# A nanobody against a bacterial CCA protein

This site on the bacterial multifunctional CCA protein posed a problem of mixed chemistry. Its largely helical surface set nonpolar side chains among charged ones, so a binder had to cover the former while leaving the latter with water or a suitable partner. All structures were modelled, and effects on binding were judged by computation rather than experiment.

Target sequence: MYKNILNNILMMEVPSAGIYELIENGEINNIIPELSKLKGFEQHTPYHDKDVLDHTMAVLDSIKPNLKLRMAALLHDIGKPDCFTVDEKGRGHFYGHHIKSAEDSEKILNRLGYDHEFIMDVKTLIRYHYIKEIVSGIKEKGIKRFIDAVGEHRIDDMLELVRADMAGKPNSENIEAVNKLKNMCSEYLQKKYAE

Starting nanobody (VHH): EVQLVESGGGLVQPGGSLTLSCAASGFTVSDNAMAWYRQAPGKKRELVAFINTLGRTAYMDSVKGRFTISRDNAKNSVYLQMNSLRAEDTAVYYCAAYDYRGGGASWGQGTLVTVSS

Predicted structure:
């Protein structure tokens, strides 16, 4: 069962070792052929130098064993190749990749036989992991919308996915954005349940 | 051109130790996940030790506690320290780099380790 193989790899101490092995022995094409599209796909970032696959592996390895979170990490950028554009200055962009990745993740996980609740959890985490780029302009109404969309029971998981995505990017602004989002969510929930 | 050159193989008695070296050129070791594989005659190639770009390591169960993968970024090299060697560790050992921008992983030509009394 391919689902069991994938679950065992994702629960390893360093799951990227298992994913890279599946790629090298060709078995990934029987499980998640979409991952092969990430091989060698440059992100055009000044923070060197991981293609999309290698970045995905770094994010995956930064999460403690948790099947849902590690699956979300594995698939979070799966839609990037389909969203890639180049602007007038030669810069690459991935507009809408979080939406595409969420849609593709649902298809992949249905194909692999995961249950509906698991699929919706992973899809939701991927769908909203990009919100970190807009947190500086977000207000209480926007935080309510974010929490309602993600689900209160998923907020801690969402914050961990966002942290992991930033872990391979040595930038203090990324850490500040994650902490700001965490604090805004906490303040909103504290206010909601104090009244 | 990416090249990986293994060295340090040889004949060793059970319980002995060896250090394998993998000198890399054409890419930066610290930017890539790196691994040691081994293949005994008539058997499938198997992952022995792995190190990711963050320095986290993984080992096959039979070598845990005996083998250590490490890298030296200044020398652009990866090492496999093998202690408490057993007959079943006899194999050709290959260094691998996961740098898919060149279309696939890169492999060395291998170094033979023979564990025999």
């Amino acid at each position: 069962m391919y689902k069991n193989i994938l679950n065992n790899i994702l629960m390893m101490e360093v799951p990227s070792a298992g994913i890279y092995e599946l790629i090298e022995n060709g078995e990934i094409n029987n499980i998640i052929p979409e991952l092969s599209k990430l091989k060698g796909f440059e992100q055009h970032t000044p923070y060197h130098d991981k293609d999309v696959l290698d970045h995905t592996m770094a994010v995956l390895d930064s999460i403690k064993p948790n099947l849902k979170l590690r699956m979300a990490a594995l698939l979070h950028d799966i839609g990037k190749p389909d969203c890639f554009t180049v602007d007038e200055k030669g810069r690459g962009h991935f507009y809408g990749h979080h939406i595409k990745s969420a849609e593709d993740s649902e298809k992949i996980l249905n194909r692999l036989g995961y249950d509906h609740e698991f699929i919706m959890d992973v899809k939701t985490l991927i769908r909203y992991h990009y919100i970190k780029e807009i947190v500086s302009g977000i207000k209480e109404k926007g935080i309510k919308r974010f929490i309602d969309a993600v689900g209160e029971h998923r907020i801690d998981d969402m914050l961990e996915l966002v942290r992991a995505d930033m872990a391979g990017k040595p930038n203090s602004e990324n850490i500040e954005a994650v902490n700001k989002l965490k604090n805004m969510c906490s303040e909103y929930l504290q206010k909601k349940y104090a009244e | 051109e990416v090249q990986l050159v293994e060295s340090g193989g040889g004949l060793v008695q059970p319980g002995g130790s060896l250090t394998l070296s993998c000198a890399a050129s054409g890419f930066t070791v610290s930017d890539n996940a790196m691994a040691w594989y081994r293949q005994a005659p008539g058997k499938k190639r198997e992952l022995v030790a792995f190190i990711n770009t963050l320095g986290r390591t993984a080992y096959m169960d039979s070598v845990k506690g005996r083998f250590t993968i490490s890298r030296d970024n200044a020398k652009n090299s990866v090492y496999l320290q093998m202690n408490s060697l057993r007959a079943e560790d006899t194999a050709v050992y290959y260094c691998a780099a996961y740098d898919y921008r060149g279309g696939g992983a890169s492999w060395g030509q291998g170094t033979l380790v023979t564990v025999s009394s």

Numbering ran sequentially along each chain, without an antibody scheme. Each design applied its swaps to the running best, initially the starting nanobody, and was compared with it. The swaps fell in the binder's variable regions, CDR1, CDR2 and CDR3.

## CDR3 and its CDR2 companions

The first design, R56Y+Y98V, ranked far lower than the start. Binder R56 in CDR2 had hydrogen-bonded to the backbone of target D61, while Y98 in CDR3 had rested against target Y20 and E24. The variant could not be placed reliably on the target, so its contacts were unknown. Losing either arginine's hydrogen-bond donors or tyrosine's broad ring could have been responsible.

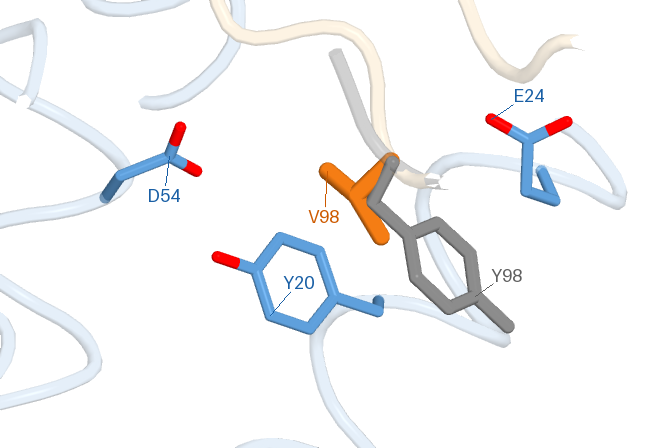
Y98V laid onto the earlier pose near target Y20, E24 and D54, with the old side chain gray, the new one orange and target residues blue. Only one of the repeated predictions is pictured each time, with dashes for its possible hydrogen bonds; a bond that most other predictions lack is treated as absent in the text.

With L54I+Y98I, predicted affinity fell steeply. Binder L54 in CDR2 had only grazed target A58, whereas Y98 had lain against target Y20 and E24. No dependable complex emerged. The ring's larger role made its loss the likelier cause, although the pair did not separate the effects.

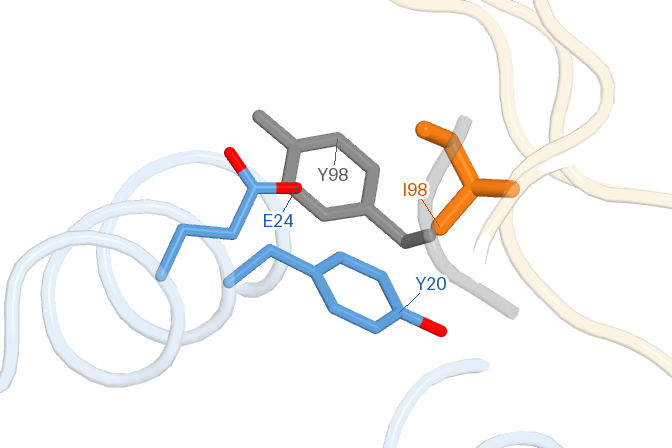
Y98I beside target Y20 and E24.

R101G, in CDR3, was predicted to bind far worse. The binder's arginine had lain against target E42, a favorable pairing of charges, and the variant found no convincing position. Glycine removed the side chain and probably loosened the loop, and either change could have mattered.

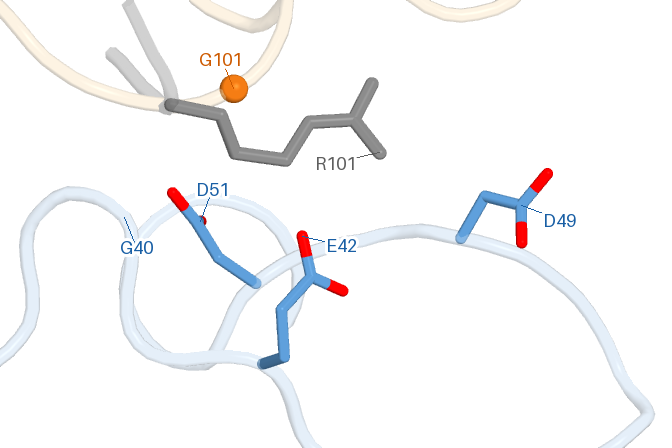
R101G overlaid on the earlier pose, with target G40, E42, D49 and D51.

## CDR2 and the surrounding contacts

The predicted effect of F50V was strongly negative. Binder F50 in CDR2 had covered target V14, S16, A17 and Y20, a mostly nonpolar patch. With valine, the binding geometry was uncertain. Since valine was also hydrophobic, the result suggested that this patch needed the reach and flat face of the phenyl ring.

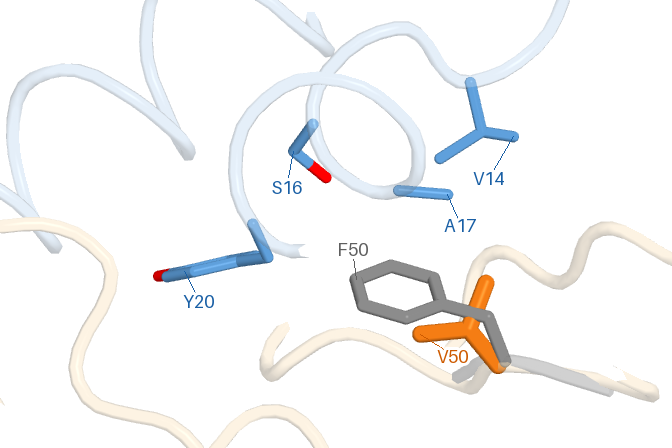
F50V on the earlier pose, facing target V14, S16, A17 and Y20.

D31E+F50L came out far behind in the prediction. Binder D31 in CDR1 had sat near the like-charged target D49, and glutamate kept that negative charge. Leucine offered the target's V14 and Y20 more bulk than valine had, but still no ring. The model gave no trustworthy arrangement, and neither swap was isolated.

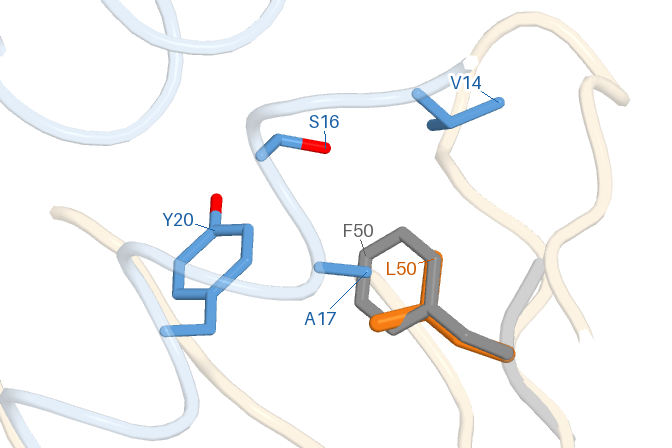
F50L superimposed on the earlier pose near target V14, S16, A17 and Y20.

F50T+T53Y ranked much lower than the running best. Threonine put a small, polar group where the binder's phenyl ring had met the nonpolar patch. Tyrosine added bulk where binder T53, also in CDR2, had touched target K50. Either could have spoiled the fit, and the new contacts remained unresolved.

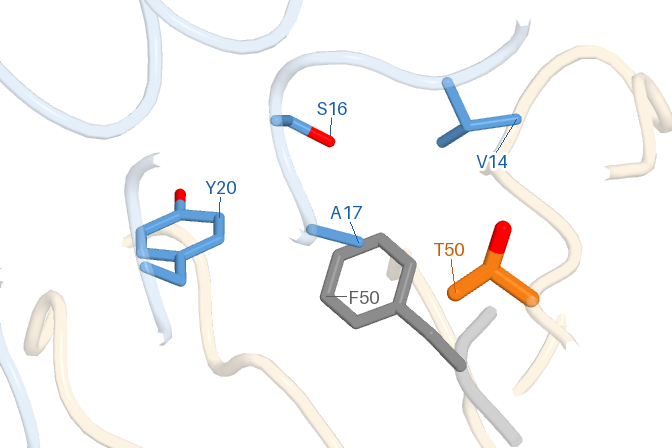
F50T with target V14, S16, A17 and Y20.

Predicted affinity dropped sharply for R56Q+R101L. These binder arginines had met the backbone of target D61 and target E42, respectively, and without them the nanobody had no clear placement. Glutamine could still donate hydrogen bonds and leucine could still pack, but both were shorter and uncharged, plausibly a poor exchange on an acid-rich surface.

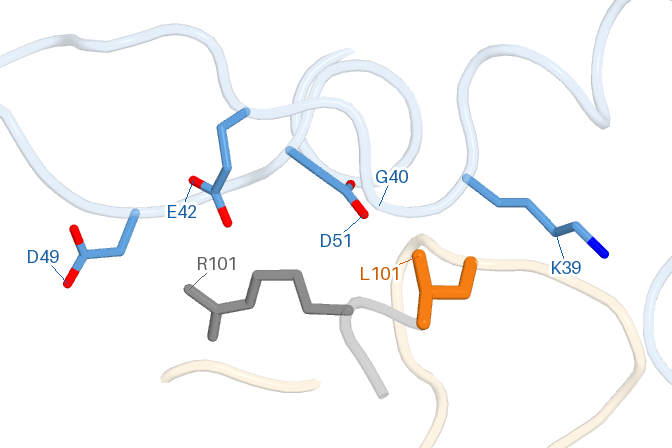
R101L set on the earlier pose among target K39, G40, E42, D49 and D51.

The design F50L+N52S was predicted to bind much worse. Besides removing the ring, it shortened binder N52, a CDR2 residue that had hydrogen-bonded to target D61. Serine might have been too short to keep that bond, but no reliable structure was available to show it.

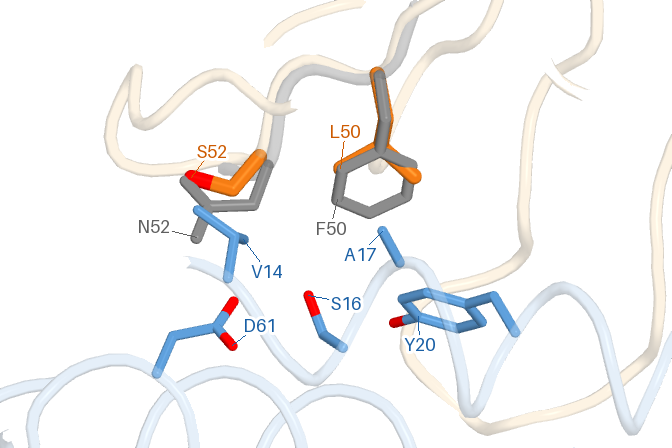
F50L+N52S on the earlier pose, with target V14, S16, A17, Y20 and D61.

## CDR1 and CDR3 near the target's charged residues

D31S ranked higher and became the running best. The binder's aspartate had been close to target D49, whereas serine only brushed target K50. With so little new contact, the predicted gain probably came from relieving repulsion between like charges, which the earlier glutamate would have preserved.

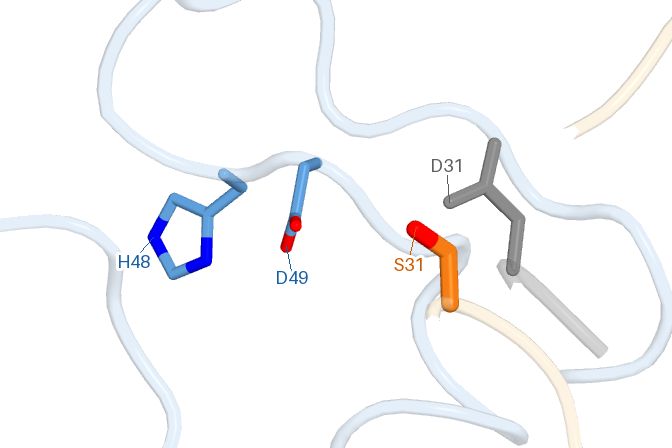
D31S near target H48 and D49.

Made with S31 in place, Y98D+R101F had a strongly negative predicted effect. In the running best, binder Y98 lay against target Y20, and binder R101 formed a salt bridge with target E42. Aspartate replaced a ring with a negative charge, while phenylalanine could not form the ion pair. Both were plausible costs in a variant that could not be docked with confidence.

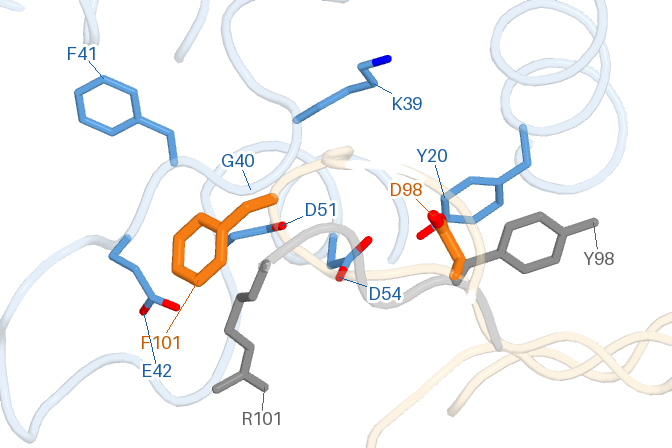
Y98D+R101F overlaid on the earlier pose, with target residues including Y20, K39, E42 and D54.

## Around target D61

N52Y came out far behind the running best in the prediction. Binder N52 had both touched and hydrogen-bonded to target D61, and the tyrosine variant yielded no credible complex. Although tyrosine carried a donor, its large ring probably could not hold that group where the compact amide had been.

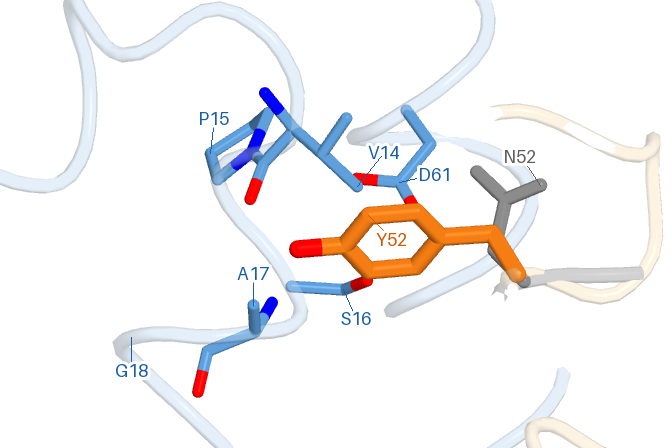
N52Y on the earlier pose, near target V14 through G18 and D61.

For F50Y+R56N, predicted affinity fell a long way. In the running best, binder R56 hydrogen-bonded to the backbones of target E13 and D61 and formed a salt bridge with E13, despite lying near the positive target R70. Asparagine lacked that reach and charge, while tyrosine at binder position 50 added a hydroxyl that might have been costly to bury. The variant's placement was uncertain, and neither swap could be blamed alone.

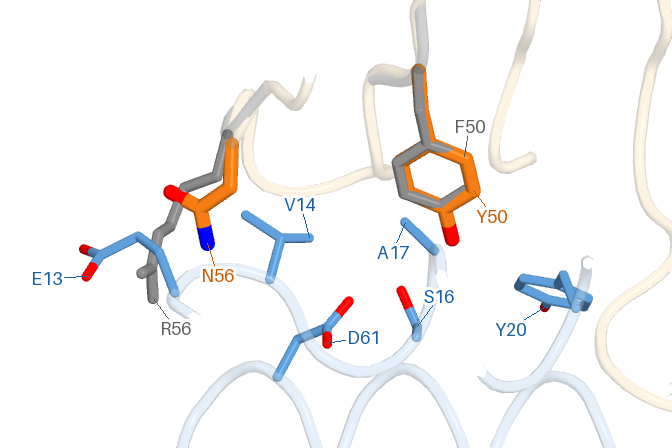
F50Y+R56N laid over the earlier pose, with target E13, V14, S16, A17, Y20 and D61.

N52V ranked far lower. Valine was close to asparagine in size, but its side chain could not hydrogen-bond to target D61, and no well-defined complex resulted. Together with the serine and tyrosine variants, this suggested that binder position 52 needed both polarity and a particular length.

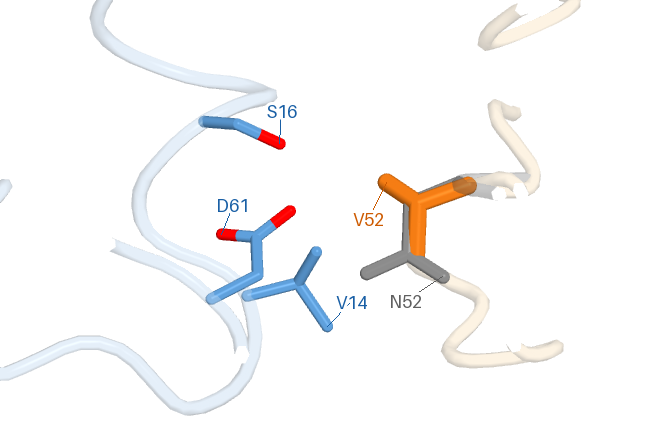
N52V placed on the earlier pose beside target V14, S16 and D61.

## Around target E24 and A167

R101G+A105G was predicted to bind far worse. Binder R101 had paired with target E42, while A105, also in CDR3, had made only glancing contact with target E24. The variant's contacts could not be established. R101G alone had already been costly, so the result said little about A105G.

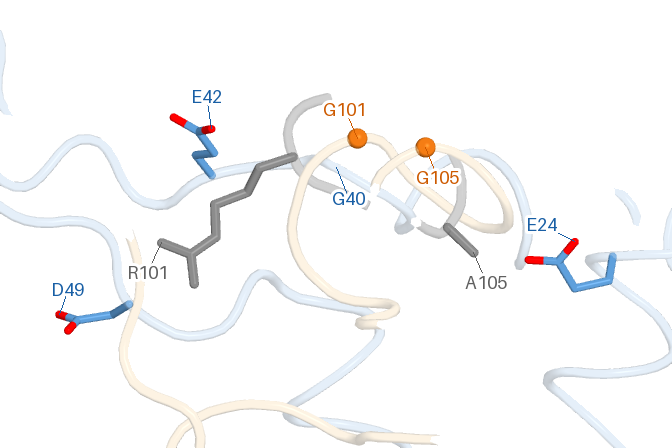
R101G+A105G with target E24, G40, E42 and D49.

N32Y+L54R came out ahead in the prediction, and both swaps joined D31S in the running best. Binder position 32 in CDR1 scarcely met target D54 before or after. Binder L54 had rested on target D61 and S62, whereas arginine hydrogen-bonded to the backbone of target A167. A long donor reaching a backbone carbonyl offered a plausible explanation, but neither swap was tested alone.

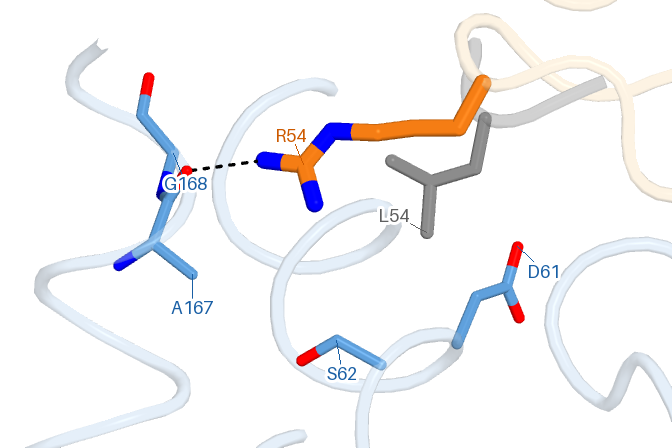
L54R among target D61, S62, A167 and G168.

The predicted effect of R54S+Y100W was large and negative. Serine lost the bond to target A167 and kept no steady contact. Binder Y100 in CDR3 had nestled among target Y20, I23, E24, K39 and L53, hydrogen-bonding to E24. Tryptophan kept the other neighbors but lost E24.

Elsewhere, the binder's framework Y37 lost its hydrogen bond to target E21. Binder A58 gained contact with target V14, and binder W107 touched and hydrogen-bonded to target E24. These gains apparently did not offset the lost bonds, though each swap's share remained unknown.

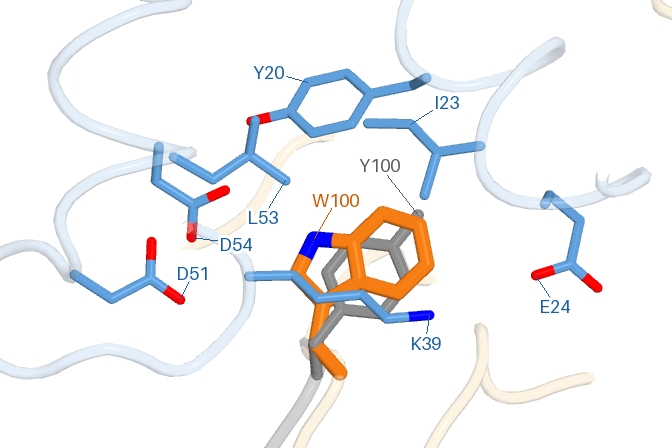
Y100W surrounded by target Y20, I23, E24, K39, D51, L53 and D54.

N52W+R54L ranked much lower. It removed the binder side chains that had hydrogen-bonded to target D61 and A167, leaving no secure binding geometry. Leucine at position 54 had been compatible with earlier complexes, so the bulky tryptophan was the stronger suspect.

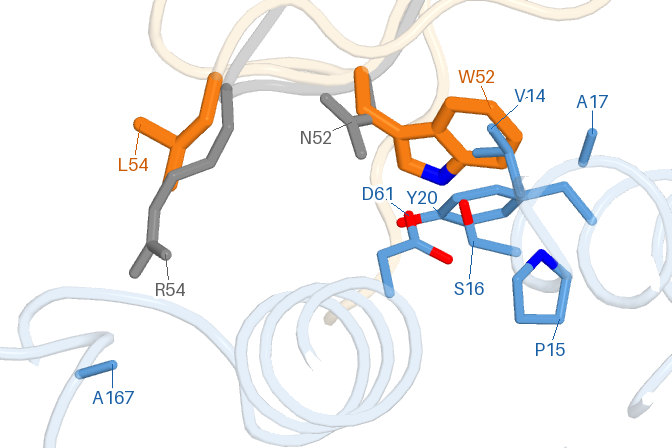
N52W+R54L on the earlier pose, with target residues including V14, Y20, D61 and A167.

With Y98M, predicted affinity fell sharply. Binder Y98 had leaned on target Y20, and the methionine variant could not be positioned reliably. This single swap suggested that a flexible hydrophobic chain could not replace the aromatic ring, consistent with the paired designs carrying valine, isoleucine or aspartate there.

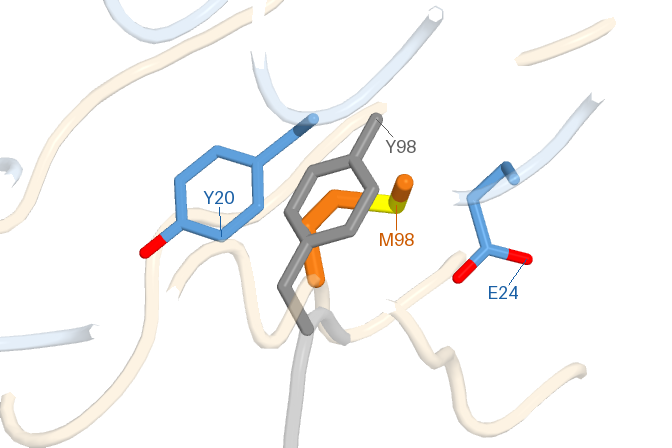
Y98M overlaid on the earlier pose near target Y20 and E24.

## The whole interface

The best design overall carried D31S+N32Y+L54R. It ranked far higher than the start, and its interface was modelled with confidence. In that model, binder S31 also made a backbone hydrogen bond to target K50.

Final sequence: EVQLVESGGGLVQPGGSLTLSCAASGFTVSSYAMAWYRQAPGKKRELVAFINTRGRTAYMDSVKGRFTISRDNAKNSVYLQMNSLRAEDTAVYYCAAYDYRGGGASWGQGTLVTVSS

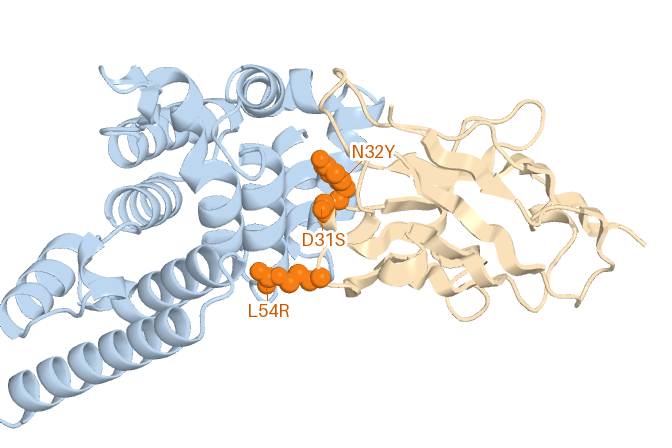
The final complex, with the target pale blue, the binder pale orange and side chains that differ from the start as orange spheres.

The predictions favored an aromatic center around target Y20: binder F50 over the nonpolar patch, Y98 against the target's ring, and Y100 combining packing with a hydrogen bond to target E24. Binder A33 and Y37, never varied, added contacts with target Y20 and E21, respectively.

Around that center, they favored a compact amide at binder position 52 for target D61, and arginine at 101 for target E42. Arginines at binder positions 54 and 56 reached the target's backbone, while a small, neutral residue suited position 31. Single swaps supported the preferences at 31, 50, 52, 98 and 101, whereas those at 32, 54, 56 and 100 rested on paired swaps.

For better predicted binding, the changes to avoid were trading the central rings for nonaromatic side chains, altering the size or polarity of binder N52, stripping the interface arginines, and placing a negative charge beside target D49.